# Mutating a nanobody against Elongin-A

The target is Elongin-A from the grass family, Poaceae, possibly just one domain of it.

Target sequence: MEPERKPLSLLELCFRSAVDNLRYMNSVDNLEMGLLKRILPHCTLEQLTHIESCTEMDLTGVTDVLWKRFFQREFGEADMNVAIKRMKESGVRYKWKKLFEEKTEKQKQVEQRMSAGLRNKYEAANAGTQYAGINLVCMKLF

Starting nanobody, numbered sequentially along the chain: QVQLVETGGGLVQPGGSLRLSCTASGFKSEPLMTTWYRQAPGKQRELVAVIFVGNGNTNYTDSVRGRFTISRDNTKNMVYLQMNSLKPEDTAVYYCNVNMLSSWGQGTQVTVSS

Modelled complex:
Amino acid sequence: MEPERKPLSLLELCFRSAVDNLRYMNSVDNLEMGLLKRILPHCTLEQLTHIESCTEMDLTGVTDVLWKRFFQREFGEADMNVAIKRMKESGVRYKWKKLFEEKTEKQKQVEQRMSAGLRNKYEAANAGTQYAGINLVCMKLF
Amino acid sequence: QVQLVETGGGLVQPGGSLRLSCTASGFKSEPLMTTWYRQAPGKQRELVAVIFVGNGNTNYTDSVRGRFTISRDNTKNMVYLQMNSLKPEDTAVYYCNVNMLSSWGQGTQVTVSS
């Protein structure tokens, strides 16, 4: 005899409801790791950033793969593969959150430099403002 | 350390009512959800009801839907399980939990017997 027909369990409904409530979460220090593995993949970038900033325990075991996914989504698979290759060749491992943050900052500085240059060329021929240096170690990875 | 204390159990006749209380302490931040579980002798612990702190949404296992009500008192950091129309199959030790933690309180015994 076949087992039963299966409605959604209360446990599955709890996971779905937890996902729907991610926007109210601050710290996850009181959540079991199994729950975290099931709900944190549904975070937006902003939600994940906020949760990690509010949480004392080390979430890397759950969140590093999520930061890799955000890196790929924001910067593309080619840039992700370059980072992977360079880490493998150099023997230096960086967390994907760190790589994401540094590449985001690099792009902001390039955009600010280009905007300043366009204003200066339009109004007067003037050199743009020199950007603060991007971290030299992470620059080699990109 | 999170501490969970369940109270309000007892012996009641079929069709009767009980109200269980859950006090949870030791949290660093407000919990996401509070749950009630029960464990009958010789059976696995089963999830019975859930309440979410953010929006107040509740849900129940089918066997208690319409008979049990989970609620929260935000001012006292307490969660309740109102159990009405009790049946002998509701006999179990009842446990609350927060955020589905792996640690448990001692629970409170509910016995429904004629």

The structures here are computed and nothing is measured, so read every effect on binding as a prediction.

## M100→T

The first design replaces a methionine in the nanobody's CDR3 loop with a small, polar threonine. The starting nanobody has no reliable placement on the target, so M100's contacts are unknown. Would the variant outcompete it?

No, it is predicted to lose, and the starting sequence remains the incumbent, the best design so far. The variant cannot be placed reliably either, so contacts offer no explanation.

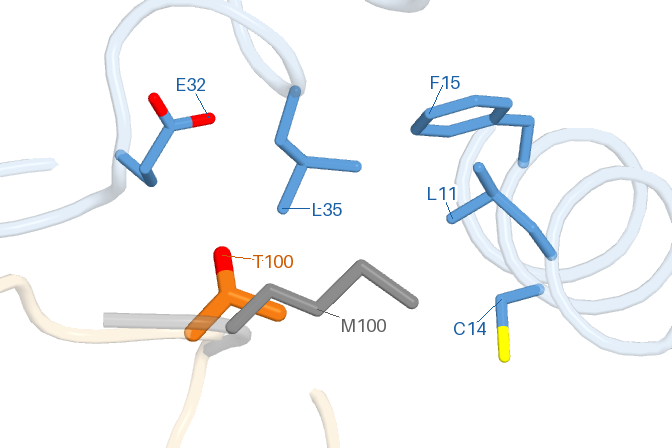
M100→T with target L11, C14, F15, E32 and L35, showing the old side chain in gray, the new one in orange and target residues in blue. Dashes in these pictures mark polar contacts in a single prediction; the description keeps to bonds found in a majority of the models.

## F27→S

In CDR1, an aromatic ring with no established target contacts gives way to a small serine. Does this design outperform the incumbent at binding?

No, the two are predicted to perform alike, and F27 stays. The binding position is still uncertain, though the result suggests that the ring contributes little at this stage.

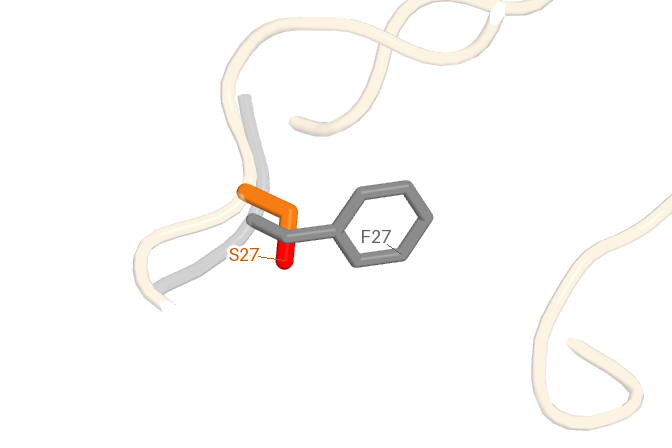
F27→S, with the old binder laid onto the new pose and no target residue close enough to draw.

## F27→L

Leucine removes the same CDR1 ring but keeps the position hydrophobic. Does binding rise?

No, predicted binding stays about flat, and the incumbent holds. The complex remains unsettled. With a polar and a greasy replacement faring alike, position 27 is probably not what limits this nanobody.

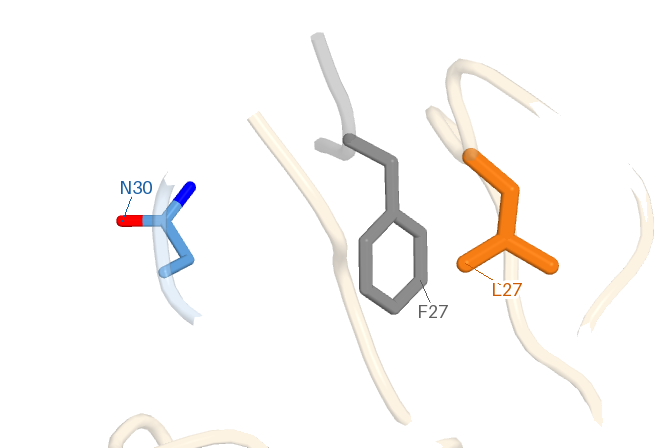
F27→L with target N30.

## L32→I

Further along CDR1, L32 also has no established partners. Isoleucine keeps its size but moves the branch closer to the backbone. Would this design outcompete the incumbent?

Yes, it is expected to, and L32→I is carried forward. The nanobody now takes up a credible position, with I32 resting against target N21 and M25. The branch may restrict the loop to a shape that suits this spot, where a target helix gives way to a loop.

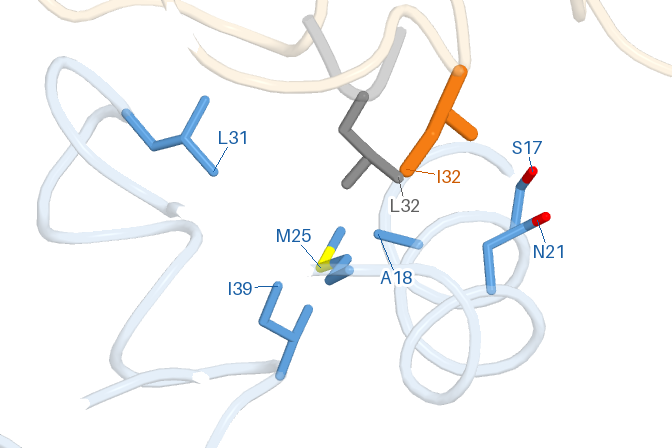
L32→I with target S17, A18, N21, M25, L31 and I39.

## M33→L

Next door in CDR1, M33 lies against target C14. Leucine is similarly hydrophobic, but shorter and branched. Does it outperform methionine?

No, it underperforms badly in the prediction, so M33 stays. The nanobody no longer has a dependable placement. Hydrophobicity alone seems insufficient, and leucine may lack the reach or shape to meet the target cysteine.

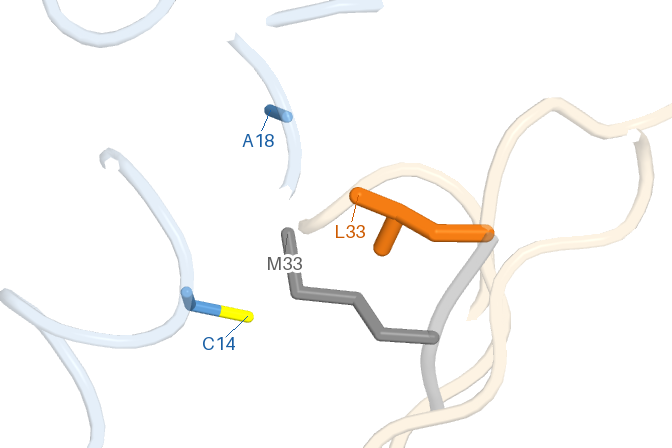
M33→L with target C14 and A18.

## V50→L

V50 in CDR2 sits against L10 and C14, a turn apart on a target helix. Does binding rise when leucine adds a carbon?

No, computed binding falls sharply, and V50 is kept. The arrangement of the complex becomes uncertain. Valine may already fill the available space, in which case a longer side chain would push the helix away.

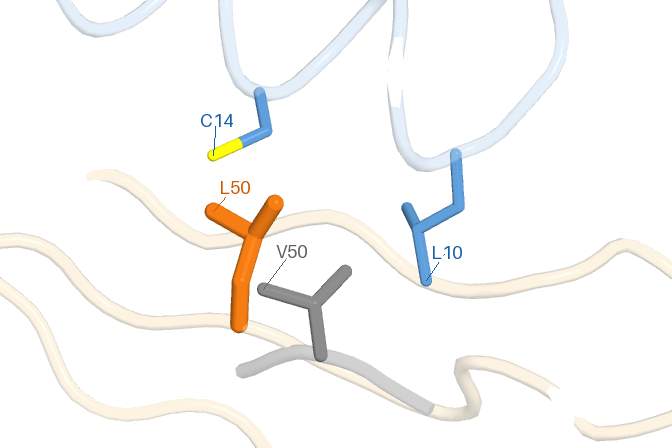
V50→L with target L10 and C14.

## E30→P

E30 in CDR1 only grazes target Y24. Proline removes its negative charge and constrains the backbone. Would the variant beat the incumbent to the target?

Yes, the prediction favors it, and E30→P joins L32→I. P30 itself merely brushes target Y24 and N26, but the interface shifts around it. Binder S29 gains hydrogen bonds to the backbone of target N26 and S27, and binder F52 meets target L13. Meanwhile, binder K28 loses a salt bridge with target E56, and binder M100 leaves target C14. Proline probably helps indirectly, by shaping the loop so that its neighbor can form those bonds.

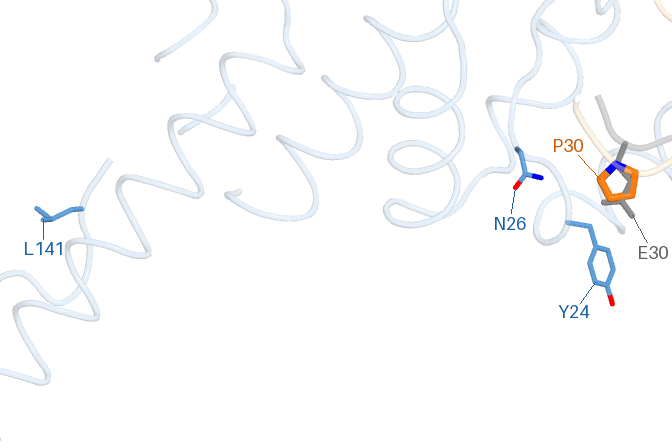
E30→P with target Y24, N26 and L141.

## F52→V

The ring of F52 in CDR2 covers target L13, C14 and S17. Does a design with the smaller valine bind better?

No, it is predicted to bind worse, and F52 stays. V52 makes only glancing contact with target S17 and N21. The salt bridge from binder K28 to target E56 returns, but apparently cannot make up for the lost packing along the helix.

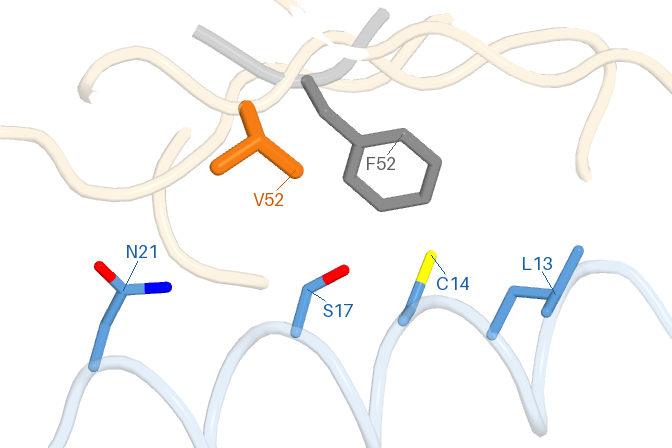
F52→V with target L13, C14, S17 and N21.

## S29→F

S29 in CDR1 hydrogen-bonds to the backbone of target N26 and S27. Does binding rise with a phenylalanine in its place?

No, predicted binding falls steeply, leaving the incumbent unchanged. The variant has no trustworthy position on the target. Phenylalanine lacks serine's hydroxyl and is much bulkier, so lost hydrogen bonding, crowding or both could be responsible.

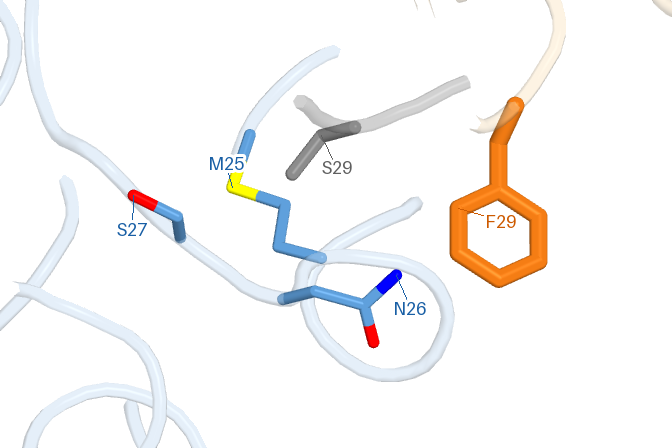
S29→F, laid onto the earlier design's pose, with target M25, N26 and S27.

## M100→E

In the incumbent, M100 of CDR3 nestles among target L11, F15 and L35, while its backbone hydrogen-bonds to that of target E32. Glutamate has a similar length but a negative charge. Would it outcompete methionine?

No, it is expected to lose by a wide margin, and M100 stays. No convincing complex emerges. Burying a charge among hydrophobic side chains is costly, and nearby target E32 may add repulsion.

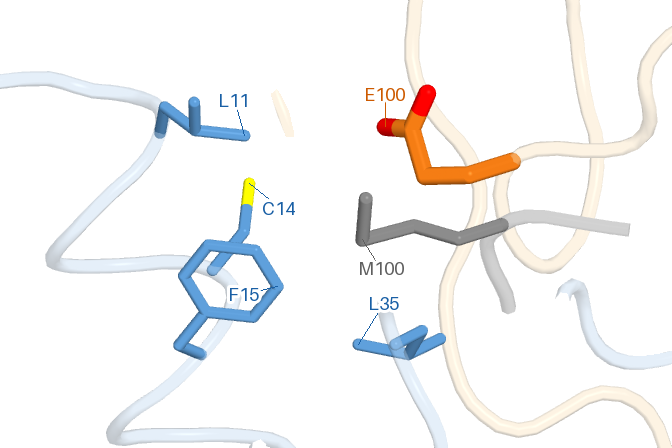
M100→E with target L11, C14, F15 and L35.

## S29→Q

Back in CDR1, the serine bonded to the backbone of target N26 and S27 becomes glutamine, a longer polar residue. Does this design outperform the incumbent?

No, its modelled binding is far weaker, so S29 remains. As with phenylalanine, the placement becomes unreliable. Since glutamine can form hydrogen bonds too, the two results suggest that serine's small size matters this close to the target backbone.

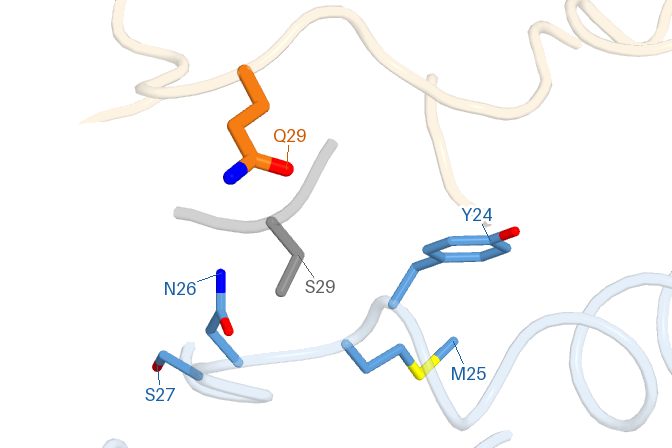
S29→Q, laid onto the earlier design's pose, with target Y24, M25, N26 and S27.

## L101→F

L101 in CDR3 leans on N30 and L31 in a target loop. Does binding rise with a larger, aromatic side chain?

No, it is predicted to fall, and L101 is retained. F101 meets the same target residues, so its extra bulk brings no new partner. The rigid ring may fit less comfortably, but the contacts alone do not explain the drop.

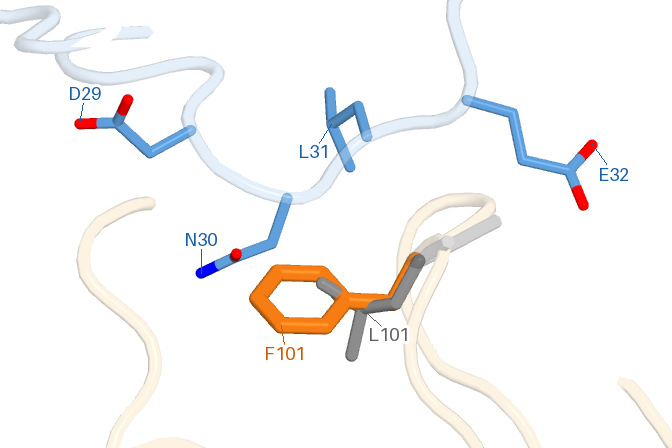
L101→F with target D29, N30, L31 and E32.

## L101→Q

The same leucine, lying against target N30 and L31, now becomes a flexible, polar glutamine. Would this design outcompete the incumbent?

Plausibly not: they look evenly matched in the prediction, and the mutation is left behind. Q101 lightly touches target D29, N30, L31 and E32. That stretch is mostly polar, so an amide may suit it well enough to offset the looser packing.

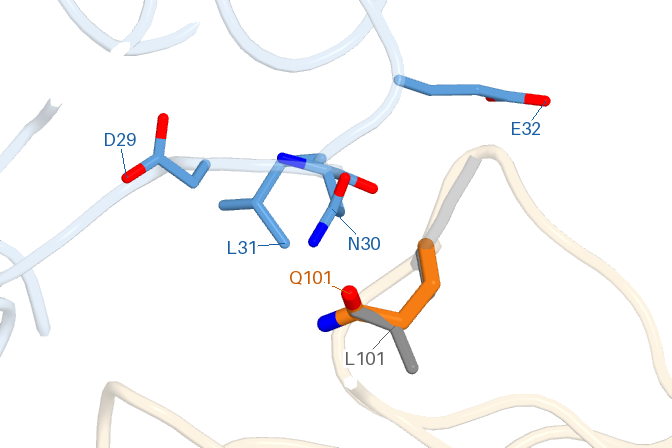
L101→Q with target D29, N30, L31 and E32.

## N59→W

N59 in CDR2 rests against target L10 and L13. Tryptophan offers those leucines a broad aromatic surface. Does it outperform asparagine?

No, it is predicted to underperform severely, and N59 stays. The nanobody loses its well-defined position. Although the neighbors are hydrophobic, there is probably too little room for a double ring.

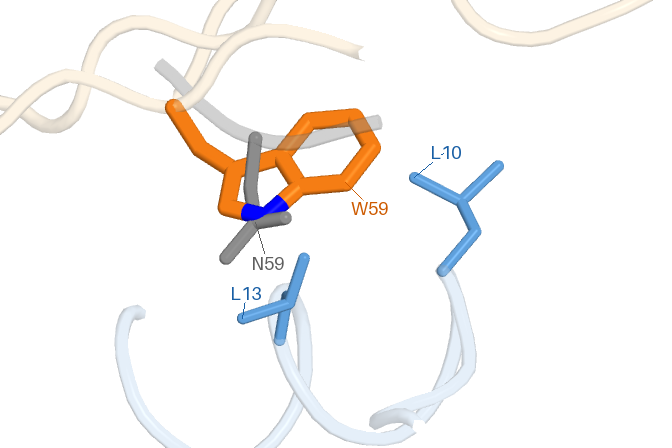
N59→W with target L10 and L13.

## L101→V

Valine shortens the CDR3 side chain that contacts target N30 and L31, while keeping it hydrophobic. Does binding rise?

No, modelled binding falls, and the incumbent stands. V101 still lies against target N30 but no longer against L31. Taken with phenylalanine and glutamine, this suggests that reach and flexibility matter more here than greasiness.

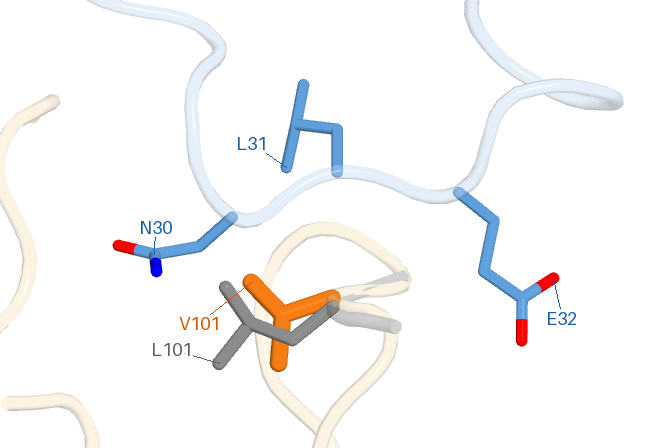
L101→V with target N30, L31 and E32.

## M33→F

M33, the CDR1 residue against target C14, becomes phenylalanine. Would the variant outcompete the incumbent?

Yes, it is predicted to, and M33→F is carried forward with L32→I and E30→P. F33 keeps the contact with target C14. Elsewhere, binder I32, T61 and M100 gain packing against target S17, L10 and E32, respectively, while binder L47 leaves target L11 and binder V50 leaves target L10. The flat ring may supply reach that leucine lacks and seat the helix a little differently.

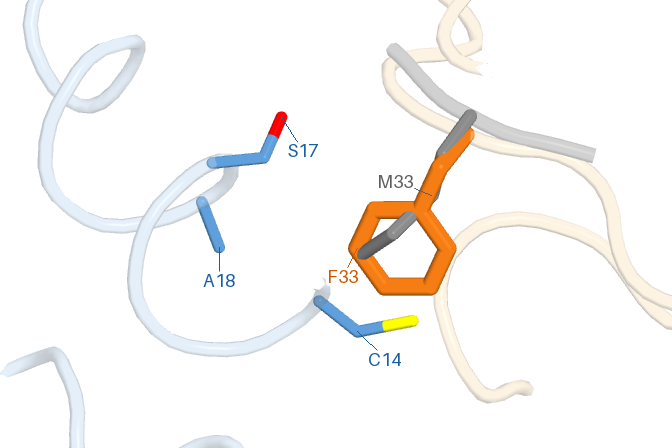
M33→F with target C14, S17 and A18.

## F52→Y

F52 in CDR2 now lies against target L13 and S17. Tyrosine adds a hydroxyl to its ring. Does this design outperform the incumbent?

No, it underperforms in the prediction, and F52 is kept. Y52 has the same partners, so the contacts leave the loss unexplained. One possibility is that the hydroxyl sheds water without finding a hydrogen bond in return.

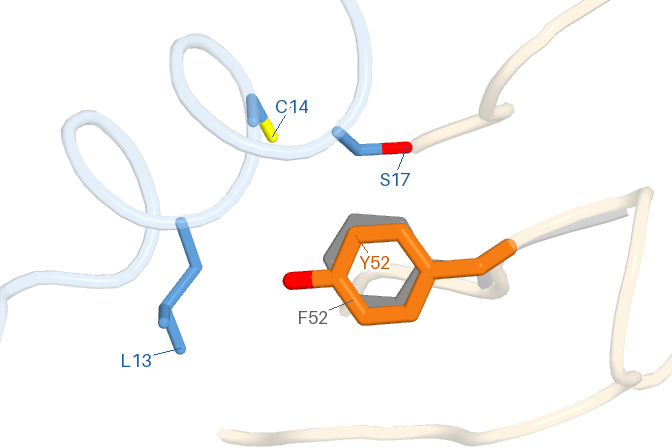
F52→Y with target L13, C14 and S17.

## L32→I/E30→P/M33→F

The best design overall carries these three CDR1 mutations. It is predicted to bind far better than the starting nanobody, and its interface is modelled with confidence.

Final sequence: QVQLVETGGGLVQPGGSLRLSCTASGFKSPPIFTTWYRQAPGKQRELVAVIFVGNGNTNYTDSVRGRFTISRDNTKNMVYLQMNSLKPEDTAVYYCNVNMLSSWGQGTQVTVSS

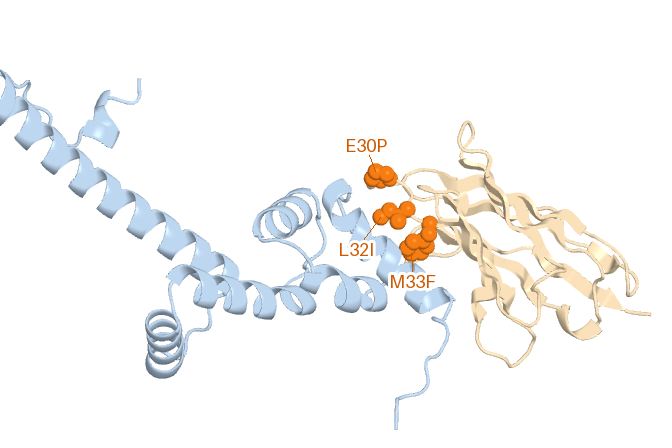
The whole final complex, with the target in pale blue, the binder in pale orange and the side chains from L32→I/E30→P/M33→F as orange spheres.

## What this target wants from a binder

Along the target helix from L10 to N21, the predictions favor closely fitted, mostly hydrophobic side chains. Binder F33 and the compact V50 meet target C14, the ring of F52 covers target L13 and S17, and the branched I32 spans target S17, N21 and the nearby M25. Binder N59 and framework residues L47 and T61 gather around target L10.

Along the target's loop, they favor more polar contacts. A small serine at binder position 29 bonds to the backbone of target N26 and S27, probably helped by proline at 30. Binder K28 forms a salt bridge with target D29, and binder S102 bonds to the backbone of target N30. In CDR3, methionine at 100 suits the hydrophobic patch of target L11, F15 and L35, while position 101 accepts leucine or glutamine better than valine or phenylalanine.

The predictions argue against extra bulk at binder positions 29, 50 and 59, a polar or charged residue at 100, leucine at 33, and shrinking the ring or adding a hydroxyl at 52. Even conservative swaps can shift predicted binding sharply, so side-chain shape deserves as much attention as chemical class.